Q: A phenylalanine sits on a loop of the target, a bacterial hypoxanthine phosphoribosyltransferase, between a nearby arginine and a glutamate. How does a nanobody meet this site?

The target sequence is: MTGFDFATEVISAEDLASRVAELGAAISEDYRGRDPVFVVVLKGSFPFAADLVRHVDFPAEVDFMLLNRFGEGGRVGIAMDLSVPVFDRDVIIVEDVIDTGLTLKVLLRMMRDRGAASVATVALFDKIRRRIADVAIDYRGFEVGDEYLVGYGLDWKGLYRNLPSVWAFLDHDAFVHDPGILADALWG

The starting nanobody is: QVQLQESGGGLEQAGDSLRLSCAASGLTIRFYVMGWFRQAPGKEREFVAYISAGDGSTYYTNSVKGRFTISRDNAKNTVYLQMNSLKPEDTAVYYCARDYVSRRLESEENYGYWGQGTQVTVSS

Computed backbone of the complex, before any changes:
């Protein structure tokens, strides 16, 4: 069964693995000999990043960043910063979802201000209809609409990050009322 | 088995219309950029059109703009190319493709899955 009245599987684990391999191969081709740093933006990117970097066919340097977002004004703070300098490095930002692009715009400026030689972005999901900031995604996994997605790192109220596939909400109010509704159906 | 299968090609007169279909099986097109390319006899394969998944925006090579329309039906897992006002210069094998890399969607190296092609011949 791939669906319920309230949610449906939209990207299988097999389709995820296939697309992530394609992204890794493309990055490998473009960056061979350049020694890039993958900057993984936690938390949602962790399964994507783990799979992606294992498709890069040269020694890869991987580091992590965890951001705090303050509600109004789009203010972004750093809860956990990089452990390696990015000065004069080729940086690849790894994101799970780019929607408005506002956080990505801040990240791009931050890497540039730290003296990165170049900055590119790989994003598993591009919510292009929600875009506000004028930012580019250099490696795009899937172009998605406005549906709310969970699984493969994506969460609702901290749940579902460990699903091996990606599910879309069909009844958002059901999840507001009962955040665990899909977990009960899948693991119950 | 992953397949893209083009259909709808044939022999047409200049000025006529033709609709090509590209049905996907073993893979979804819903979340991918889809493109059409063509190869005339003795020439390299060239870009015709692509359609985005998220916002449905389209892009066309200059020689077909205004005459050809790309569209998609995600429920049928199918991409279409409506070809109006056909010219003898449109004679080619037409290929459907699914994106591989997001950059330079006019370049064939950025597509990872290809159909076998369908012949379109336009006589004057």
């Amino acid at each position: 069964m791939t669906g319920f009245d309230f949610a449906t599987e939209v990207i299988s684990a097999e389709d995820l693995a296939s697309r992530v391999a394609e992204l890794g191969a493309a990055i490998s081709e473009d960056y061979r000999g350049r020694d890039p740093v993958f900057v993984v933006v936690l938390k949602g990117s962790f399964p994507f990043a783990a799979d992606l970097v294992r498709h890069v066919d040269f020694p890869a340097e991987v580091d992590f960043m965890l951001l705090n977002r303050f509600g109004e004004g789009g203010r972004v703070g750093i809860a956990m910063d990089l452990s390696v300098p990015v000065f004069d490095r080729d940086v690849i930002i790894v994101e799970d979802v780019i929607d408005t692009g506002l956080t990505l715009k801040v990240l791009l400026r931050m890497m540039r201000d730290r003296g990165a030689a170049s900055v590119a972005t790989v994003a598993l999901f591009d919510k292009i209809r929600r875009r506000i900031a004028d930012v580019a995604i250099d490696y795009r996994g899937f172009e998605v609409g406005d549906e709310y997605l969970v699984g493969y790192g994506l969460d609702w109220k901290g749940l579902y990050r460990n699903l091996p596939s990606v599910w879309a909400f069909l009844d958002h109010d059901a999840f507001v009322h009962d955040p665990g509704i899909l977990a009960d159906a899948l693991w119950g | 088995q992953v397949q893209l299968q083009e259909s709808g090609g044939g022999l047409e007169q200049a000025g006529d219309s033709l609709r090509l279909s590209c049905a996907a099986s073993g893979l979804t097109i819903r979340f991918y950029v889809m493109g059409w390319f063509r190869q005339a006899p003795g020439k390299e394969r060239e870009f015709v059109a692509y359609i985005s998944a998220g916002d449905g925006s389209t892009y066309y090579t200059n020689s077909v703009k205004g005459r050809f329309t790309i569209s998609r039906d995600n429920a049928k897992n199918t991409v279409y190319l409506q070809m109006n006002s056909l010219k003898p210069e449109d004679t080619a094998v037409y290929y459907c493709a699914r994106d591989y890399v997001s950059r330079r969607l006019e370049s064939e190296e950025n597509y990872g899955y290809w159909g076998q092609g369908t012949q379109v011949t336009v006589s004057s």

A: Every structure and binding effect here is inferred by computation, not observed. With each chain numbered sequentially, that residue is the target's Phe142, covered by the binder's Phe31 and Tyr32 in CDR1. CDR2 meets the neighbouring Glu143, while CDR3 reaches target Arg140 and the helix running from Arg19 to Asp30.

Q: What do the binder mutations p.Gly54Gln and p.Asp99His do?

A: Predicted binding is essentially unchanged, so the parent sequence stays. In CDR2, Gly54 hydrogen-bonds through its backbone to target Glu143; glutamine bonds to Glu143 and Arg129 and lies along Glu143 to Gly145. In CDR3, His99 gives up the salt bridge to target Arg19, while Ser102 gains bonds to the target backbone. Gains and losses may cancel.

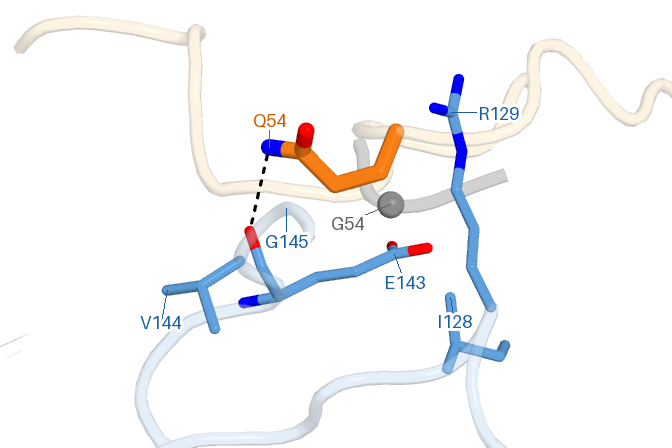
The site of p.Gly54Gln near target Arg129 and Glu143, with the old side chain gray, the new one orange and target residues blue. The close-ups each come from a single predicted structure, whose polar contacts are dashed; the text follows the consensus of the predictions, so the two can differ.

Q: What about p.Thr28Ser with p.Asp55Ser?

A: This variant is a poorer predicted binder. Thr28 in CDR1 only grazes target Asp15, whereas Asp55 in CDR2 rests against Ile128 and Arg129. Serine removes a negative charge beside that arginine, which may matter, but the variant has no reliable placement to inspect.

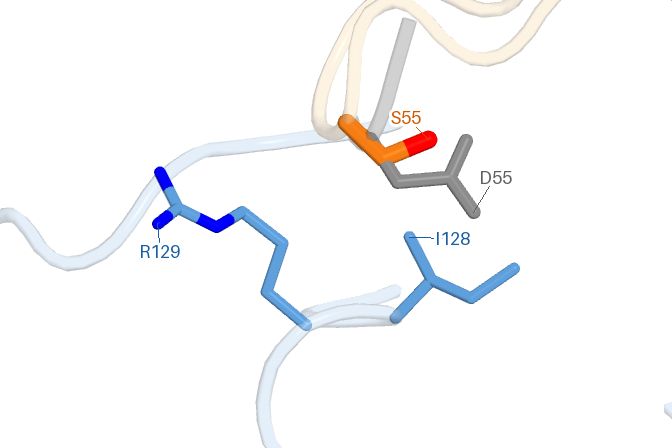
The site of p.Asp55Ser, with target Ile128 and Arg129.

Q: And p.Ala53Tyr with p.Arg103Asn?

A: Predicted binding is greatly reduced, and the docking is uncertain. Ala53 in CDR2 fits against target Glu143, where a ring may be too bulky. Arg103 in CDR3 forms a salt bridge with target Asp30, which neutral asparagine cannot reproduce.

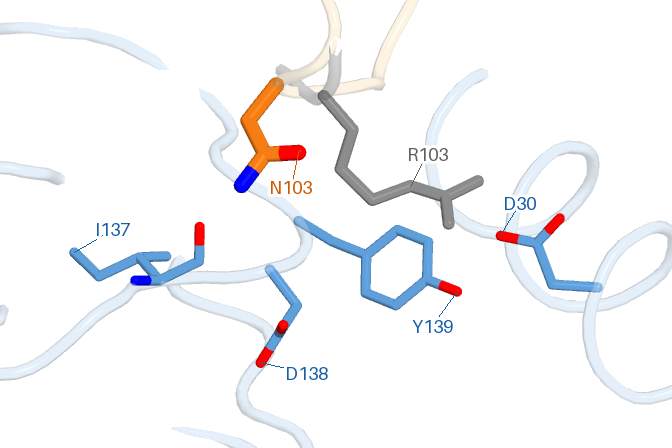
The p.Arg103Asn mutation overlaid on the parent pose, near target Asp30 and Asp138.

Q: How does p.Tyr32Arg fare alongside p.Ala53Thr?

A: The variant is expected to be a much weaker binder. Tyr32 lies against target Arg19 and Phe142, so arginine there could bring two positive charges together. Threonine might crowd Glu143. Both are inferences, since no dependable complex emerges.

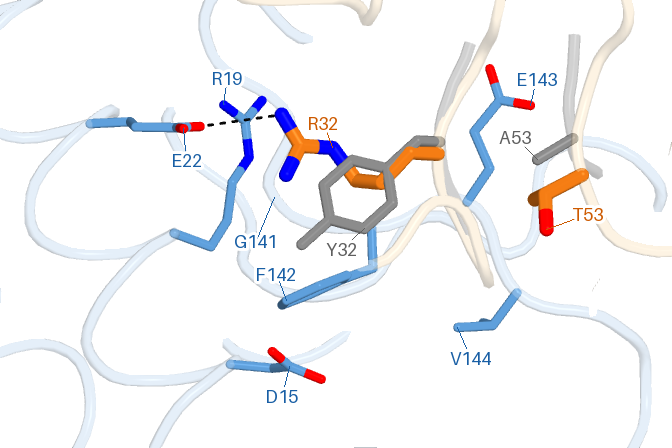
The sites of p.Tyr32Arg and p.Ala53Thr, with target Arg19, Phe142 and Glu143.

Q: What happens with p.Val33Pro and p.Ser52Asn?

A: Predicted binding is sharply reduced, leaving the arrangement unresolved. Val33, at the end of CDR1, brushes target Arg140 and Glu143, and Ser52 in CDR2 brushes Glu143. Such light contacts explain little; proline may distort the binder's own backbone.

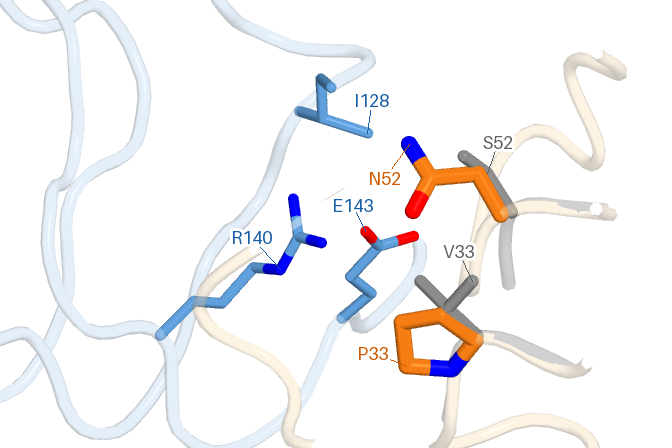
The p.Val33Pro and p.Ser52Asn mutations on the parent pose, near target Arg140 and Glu143.

Q: Suppose CDR1 takes p.Phe31Trp and p.Tyr32Glu?

A: That is far inferior by the computed score, with no trustworthy pose. Phe31 occupies a hydrophobic patch of target Val10, Ile11, Phe142 and Val144, and pairs its backbone with Glu143. Tryptophan may overfill the patch, while glutamate takes away the neighbouring ring over Phe142.

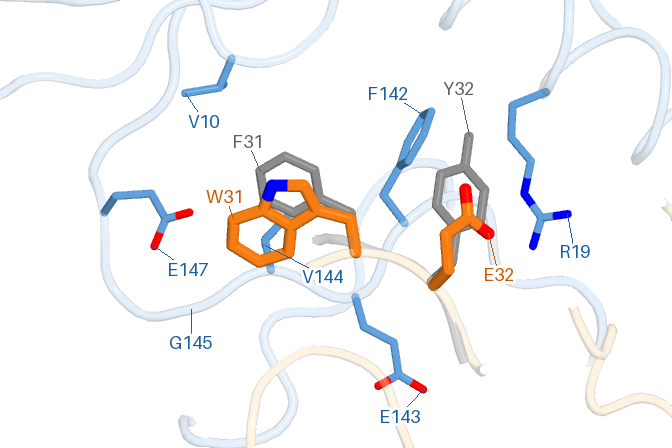
The p.Phe31Trp and p.Tyr32Glu mutations on the parent pose, with target Val10, Arg19 and Phe142.

Q: What of p.Arg30Tyr with p.Tyr32Phe?

A: Expect a weaker binder. Tyrosine cannot replace the salt bridge from Arg30 in CDR1 to target Glu147, and Phe32 keeps the ring but drops its hydroxyl. With the binding geometry in doubt, neither change can be singled out.

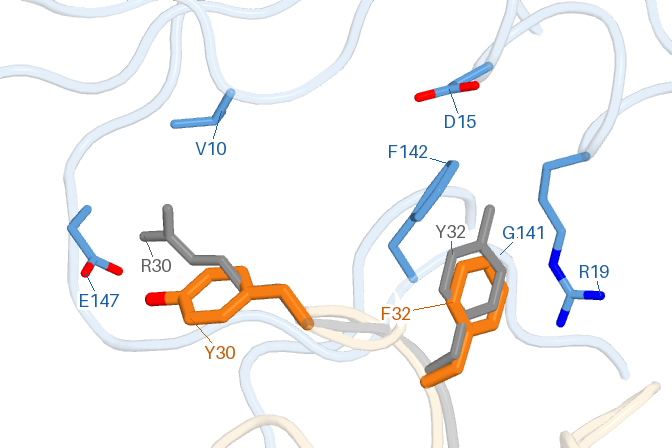
The sites of p.Tyr32Phe and p.Arg30Tyr, with target Arg19, Phe142 and Glu147.

Q: How do p.Phe31Arg and p.Leu105Val compare with the parent sequence?

A: They make a far poorer predicted binder, which cannot be placed with confidence. Arginine would put a charge into the hydrophobic patch around target Phe142. That seems the likelier cost, as Leu105 in CDR3 hardly reaches target Arg140.

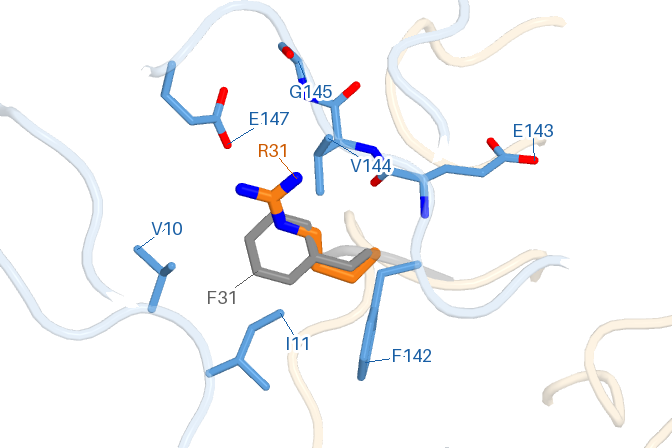
The p.Phe31Arg mutation on the parent pose, among target Val10, Ile11, Phe142 and Val144.

Q: And p.Phe31Leu with p.Asp99Asn?

A: Predicted binding is heavily reduced, and no clear orientation emerges. Leucine stays hydrophobic but is smaller than the ring it replaces, while asparagine removes the charge that pairs with target Arg19. This variant alone cannot separate their effects.

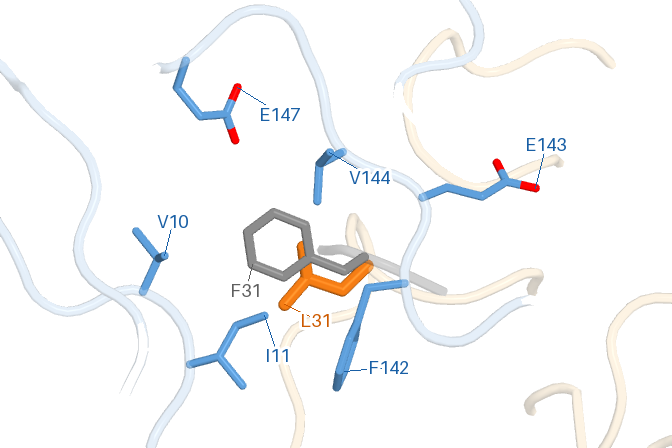
The p.Phe31Leu mutation on the parent pose, beside target Val10, Ile11 and Phe142.

Q: What follows from p.Tyr32His and p.Ser52Thr?

A: The variant is inferior by the computed score. Histidine offers target Arg19 and Phe142 a smaller, more polar ring, and threonine adds a methyl group near Glu143. Either could disturb the fit, though the modelled complex is too uncertain to tell.

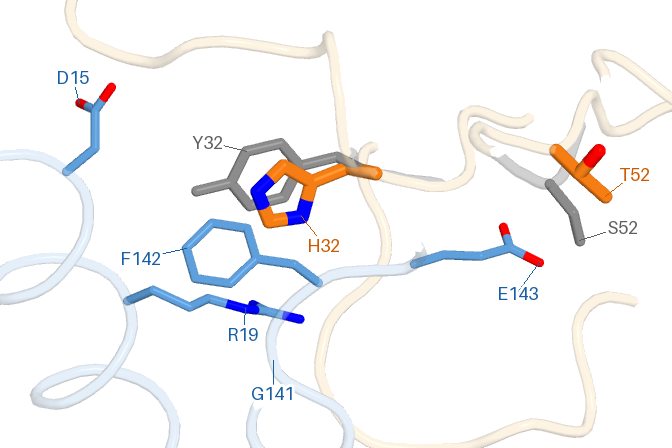
The sites of p.Tyr32His and p.Ser52Thr, with target Arg19, Phe142 and Glu143.

Q: What if CDR3 carries p.Tyr100Trp and p.Arg103Tyr?

A: A much weaker binder is expected, without a settled pose. Tyr100 leans on target Glu22 and bonds through its backbone to Arg19; tryptophan may fit that helix face poorly. Position 103 again loses the charge that complements target Asp30.

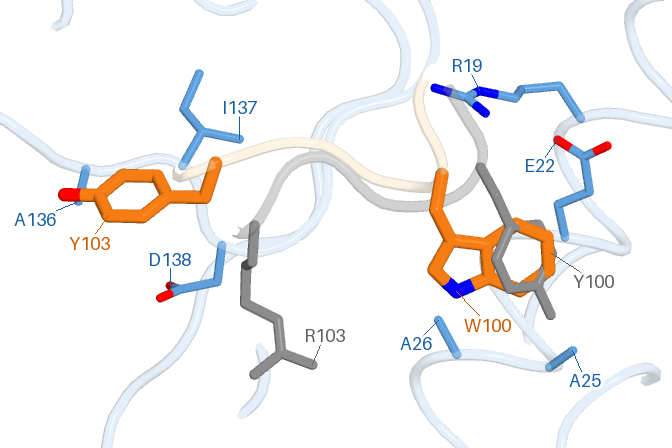
The sites of p.Tyr100Trp and p.Arg103Tyr, with target Arg19, Glu22 and Asp138.

Q: What do p.Ser102Gly and p.Asn110Gly do in CDR3?

A: Predicted binding is greatly improved, and this becomes the parent sequence. Gly102 gives up serine's hydrogen bond and packing with target Arg140, and position 110 has no steady contact before or after. Arg103 now bonds to the backbone of target Asp138 and rests on Tyr139, while Asp99 trades Arg19 for Arg140. The glycines may let the loop settle differently.

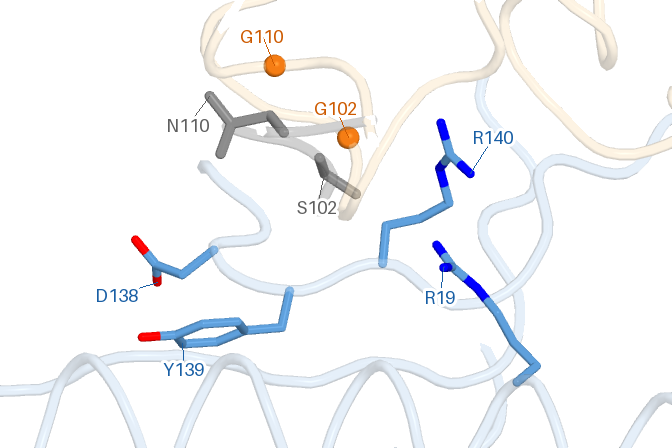
The sites of p.Ser102Gly and p.Asn110Gly, with target Asp138, Tyr139 and Arg140.

Q: On that background, how about p.Asp99Glu with p.Gly112Ile?

A: This is a better predicted binder, and both mutations carry forward. The longer Glu99 keeps the salt bridge to target Arg140; position 112 in CDR3 still makes no lasting target contact. Tyr100 gains hydrogen bonds to target Glu29 and the Ala26 backbone, perhaps through a shift of the loop.

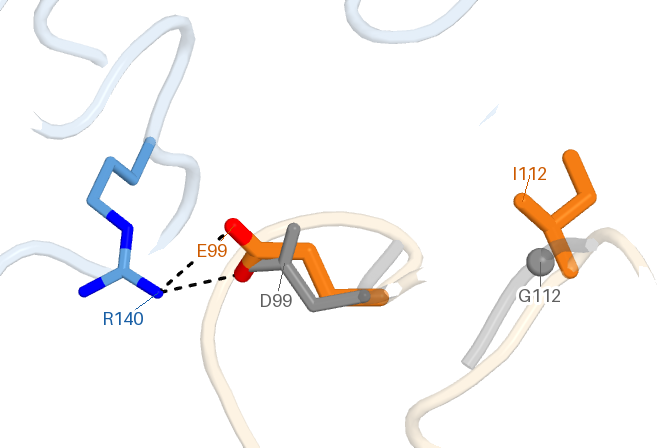
The sites of p.Asp99Glu and p.Gly112Ile, with target Arg140.

Q: And p.Gly54Val with p.Gly102Glu?

A: Predicted binding is reduced. Val54 keeps its backbone bond to target Glu143 and adds packing on Arg129 and Glu143 to Gly145. Glu102 touches target Tyr139 but approaches the like-charged Asp30. Glu99 loses Arg140 and nears Glu143, and Arg103 nears Arg140, so repulsion plausibly outweighs the packing.

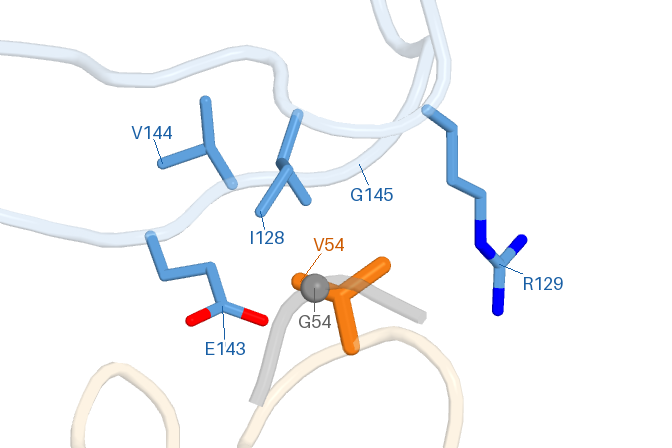
The site of p.Gly54Val, with target Arg129, Glu143, Val144 and Gly145.

Q: What comes of p.Val33Asp with p.Arg103Lys?

A: It is far inferior by the computed score. Asp33 gains a salt bridge to target Arg140 but sits close to the negative Glu143. Lys103 keeps the bridge to target Asp30 yet loses arginine's packing on Tyr139. Salt bridges alone appear insufficient here.

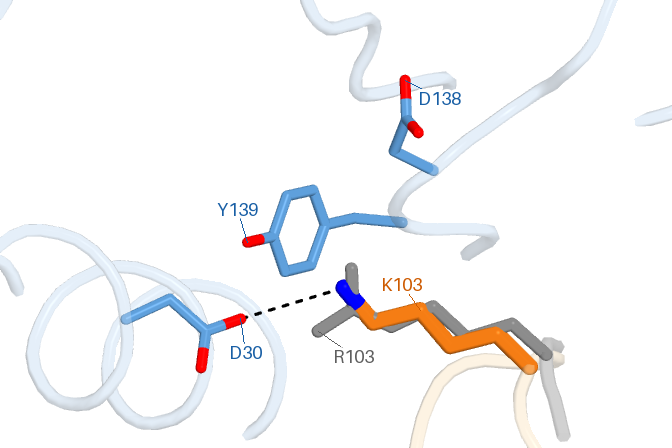
The site of p.Arg103Lys, with target Asp30, Asp138 and Tyr139.

Q: How does p.Phe31Leu do with p.Gly54Ala?

A: The variant is expected to be a stronger binder and replaces the parent sequence. Leu31 contacts target Ile11, Asp15 and Phe142, giving up Val10, Val144 and the backbone bond to Glu143. Ala54 keeps its own bond to Glu143 and adds packing there and on Val144. Thr28, Arg30 and Ser52 gain hydrogen bonds to target Asp15, Val10 and Arg129 respectively, although Tyr100 loses those to Ala26 and Glu29 and Asp55 leaves Ile128. Leucine's earlier showing may therefore reflect p.Asp99Asn or the different background.

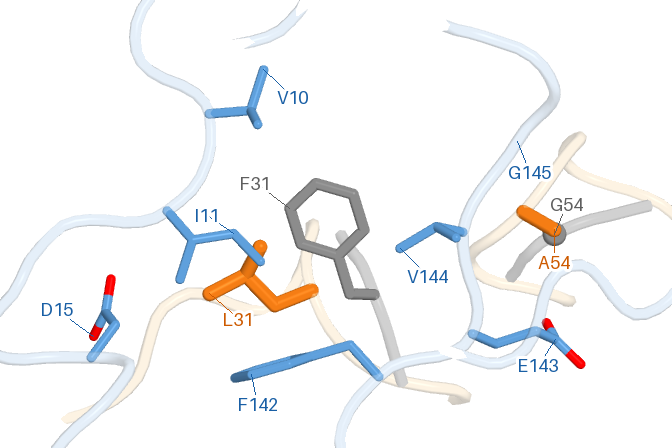
The sites of p.Phe31Leu and p.Gly54Ala, with target Ile11, Phe142, Glu143 and Val144.

Q: Which design is best overall?

A: That last variant, a far better predicted binder than the start, with a confidently modelled interface. It carries p.Phe31Leu, p.Gly54Ala, p.Asp99Glu, p.Ser102Gly, p.Asn110Gly and p.Gly112Ile.

Its sequence is: QVQLQESGGGLEQAGDSLRLSCAASGLTIRLYVMGWFRQAPGKEREFVAYISAADGSTYYTNSVKGRFTISRDNAKNTVYLQMNSLKPEDTAVYYCAREYVGRRLESEEGYIYWGQGTQVTVSS

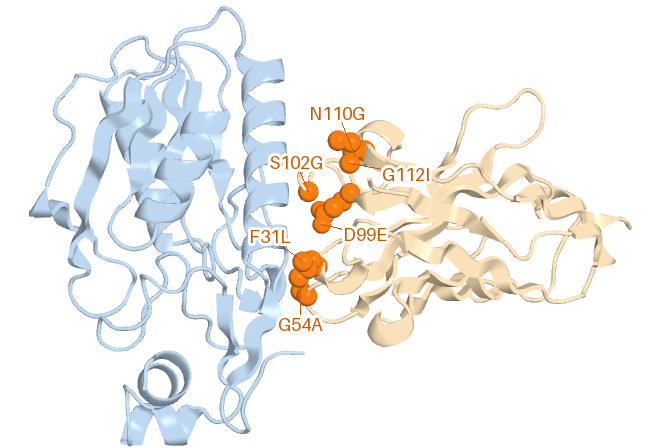
The whole final complex, with the target pale blue, the binder pale orange and side chains that differ from the start as orange spheres.

Q: What does this target want from a binder?

A: The predictions favor a moderately sized hydrophobic side chain at binder position 31 and tyrosine at 32, covering target Phe142. They favor small residues at 53 and 54, whose backbones bond to Glu143, and Asp55 beside Arg129. In CDR3, they favor an acid at 99 for Arg140, Tyr100 along the helix, Val101 on Tyr139, and arginine at 103 for both Asp30 and the loop around Asp138. Glycines at 102 and 110 and isoleucine at 112 may help through loop shape.

The predictions disfavor charge or extra bulk at 31, replacing Tyr32 or Arg103, larger residues at 53, and acids at 33 or 102, near the target's own acids. Because every mutation comes with a partner, these preferences remain inferences.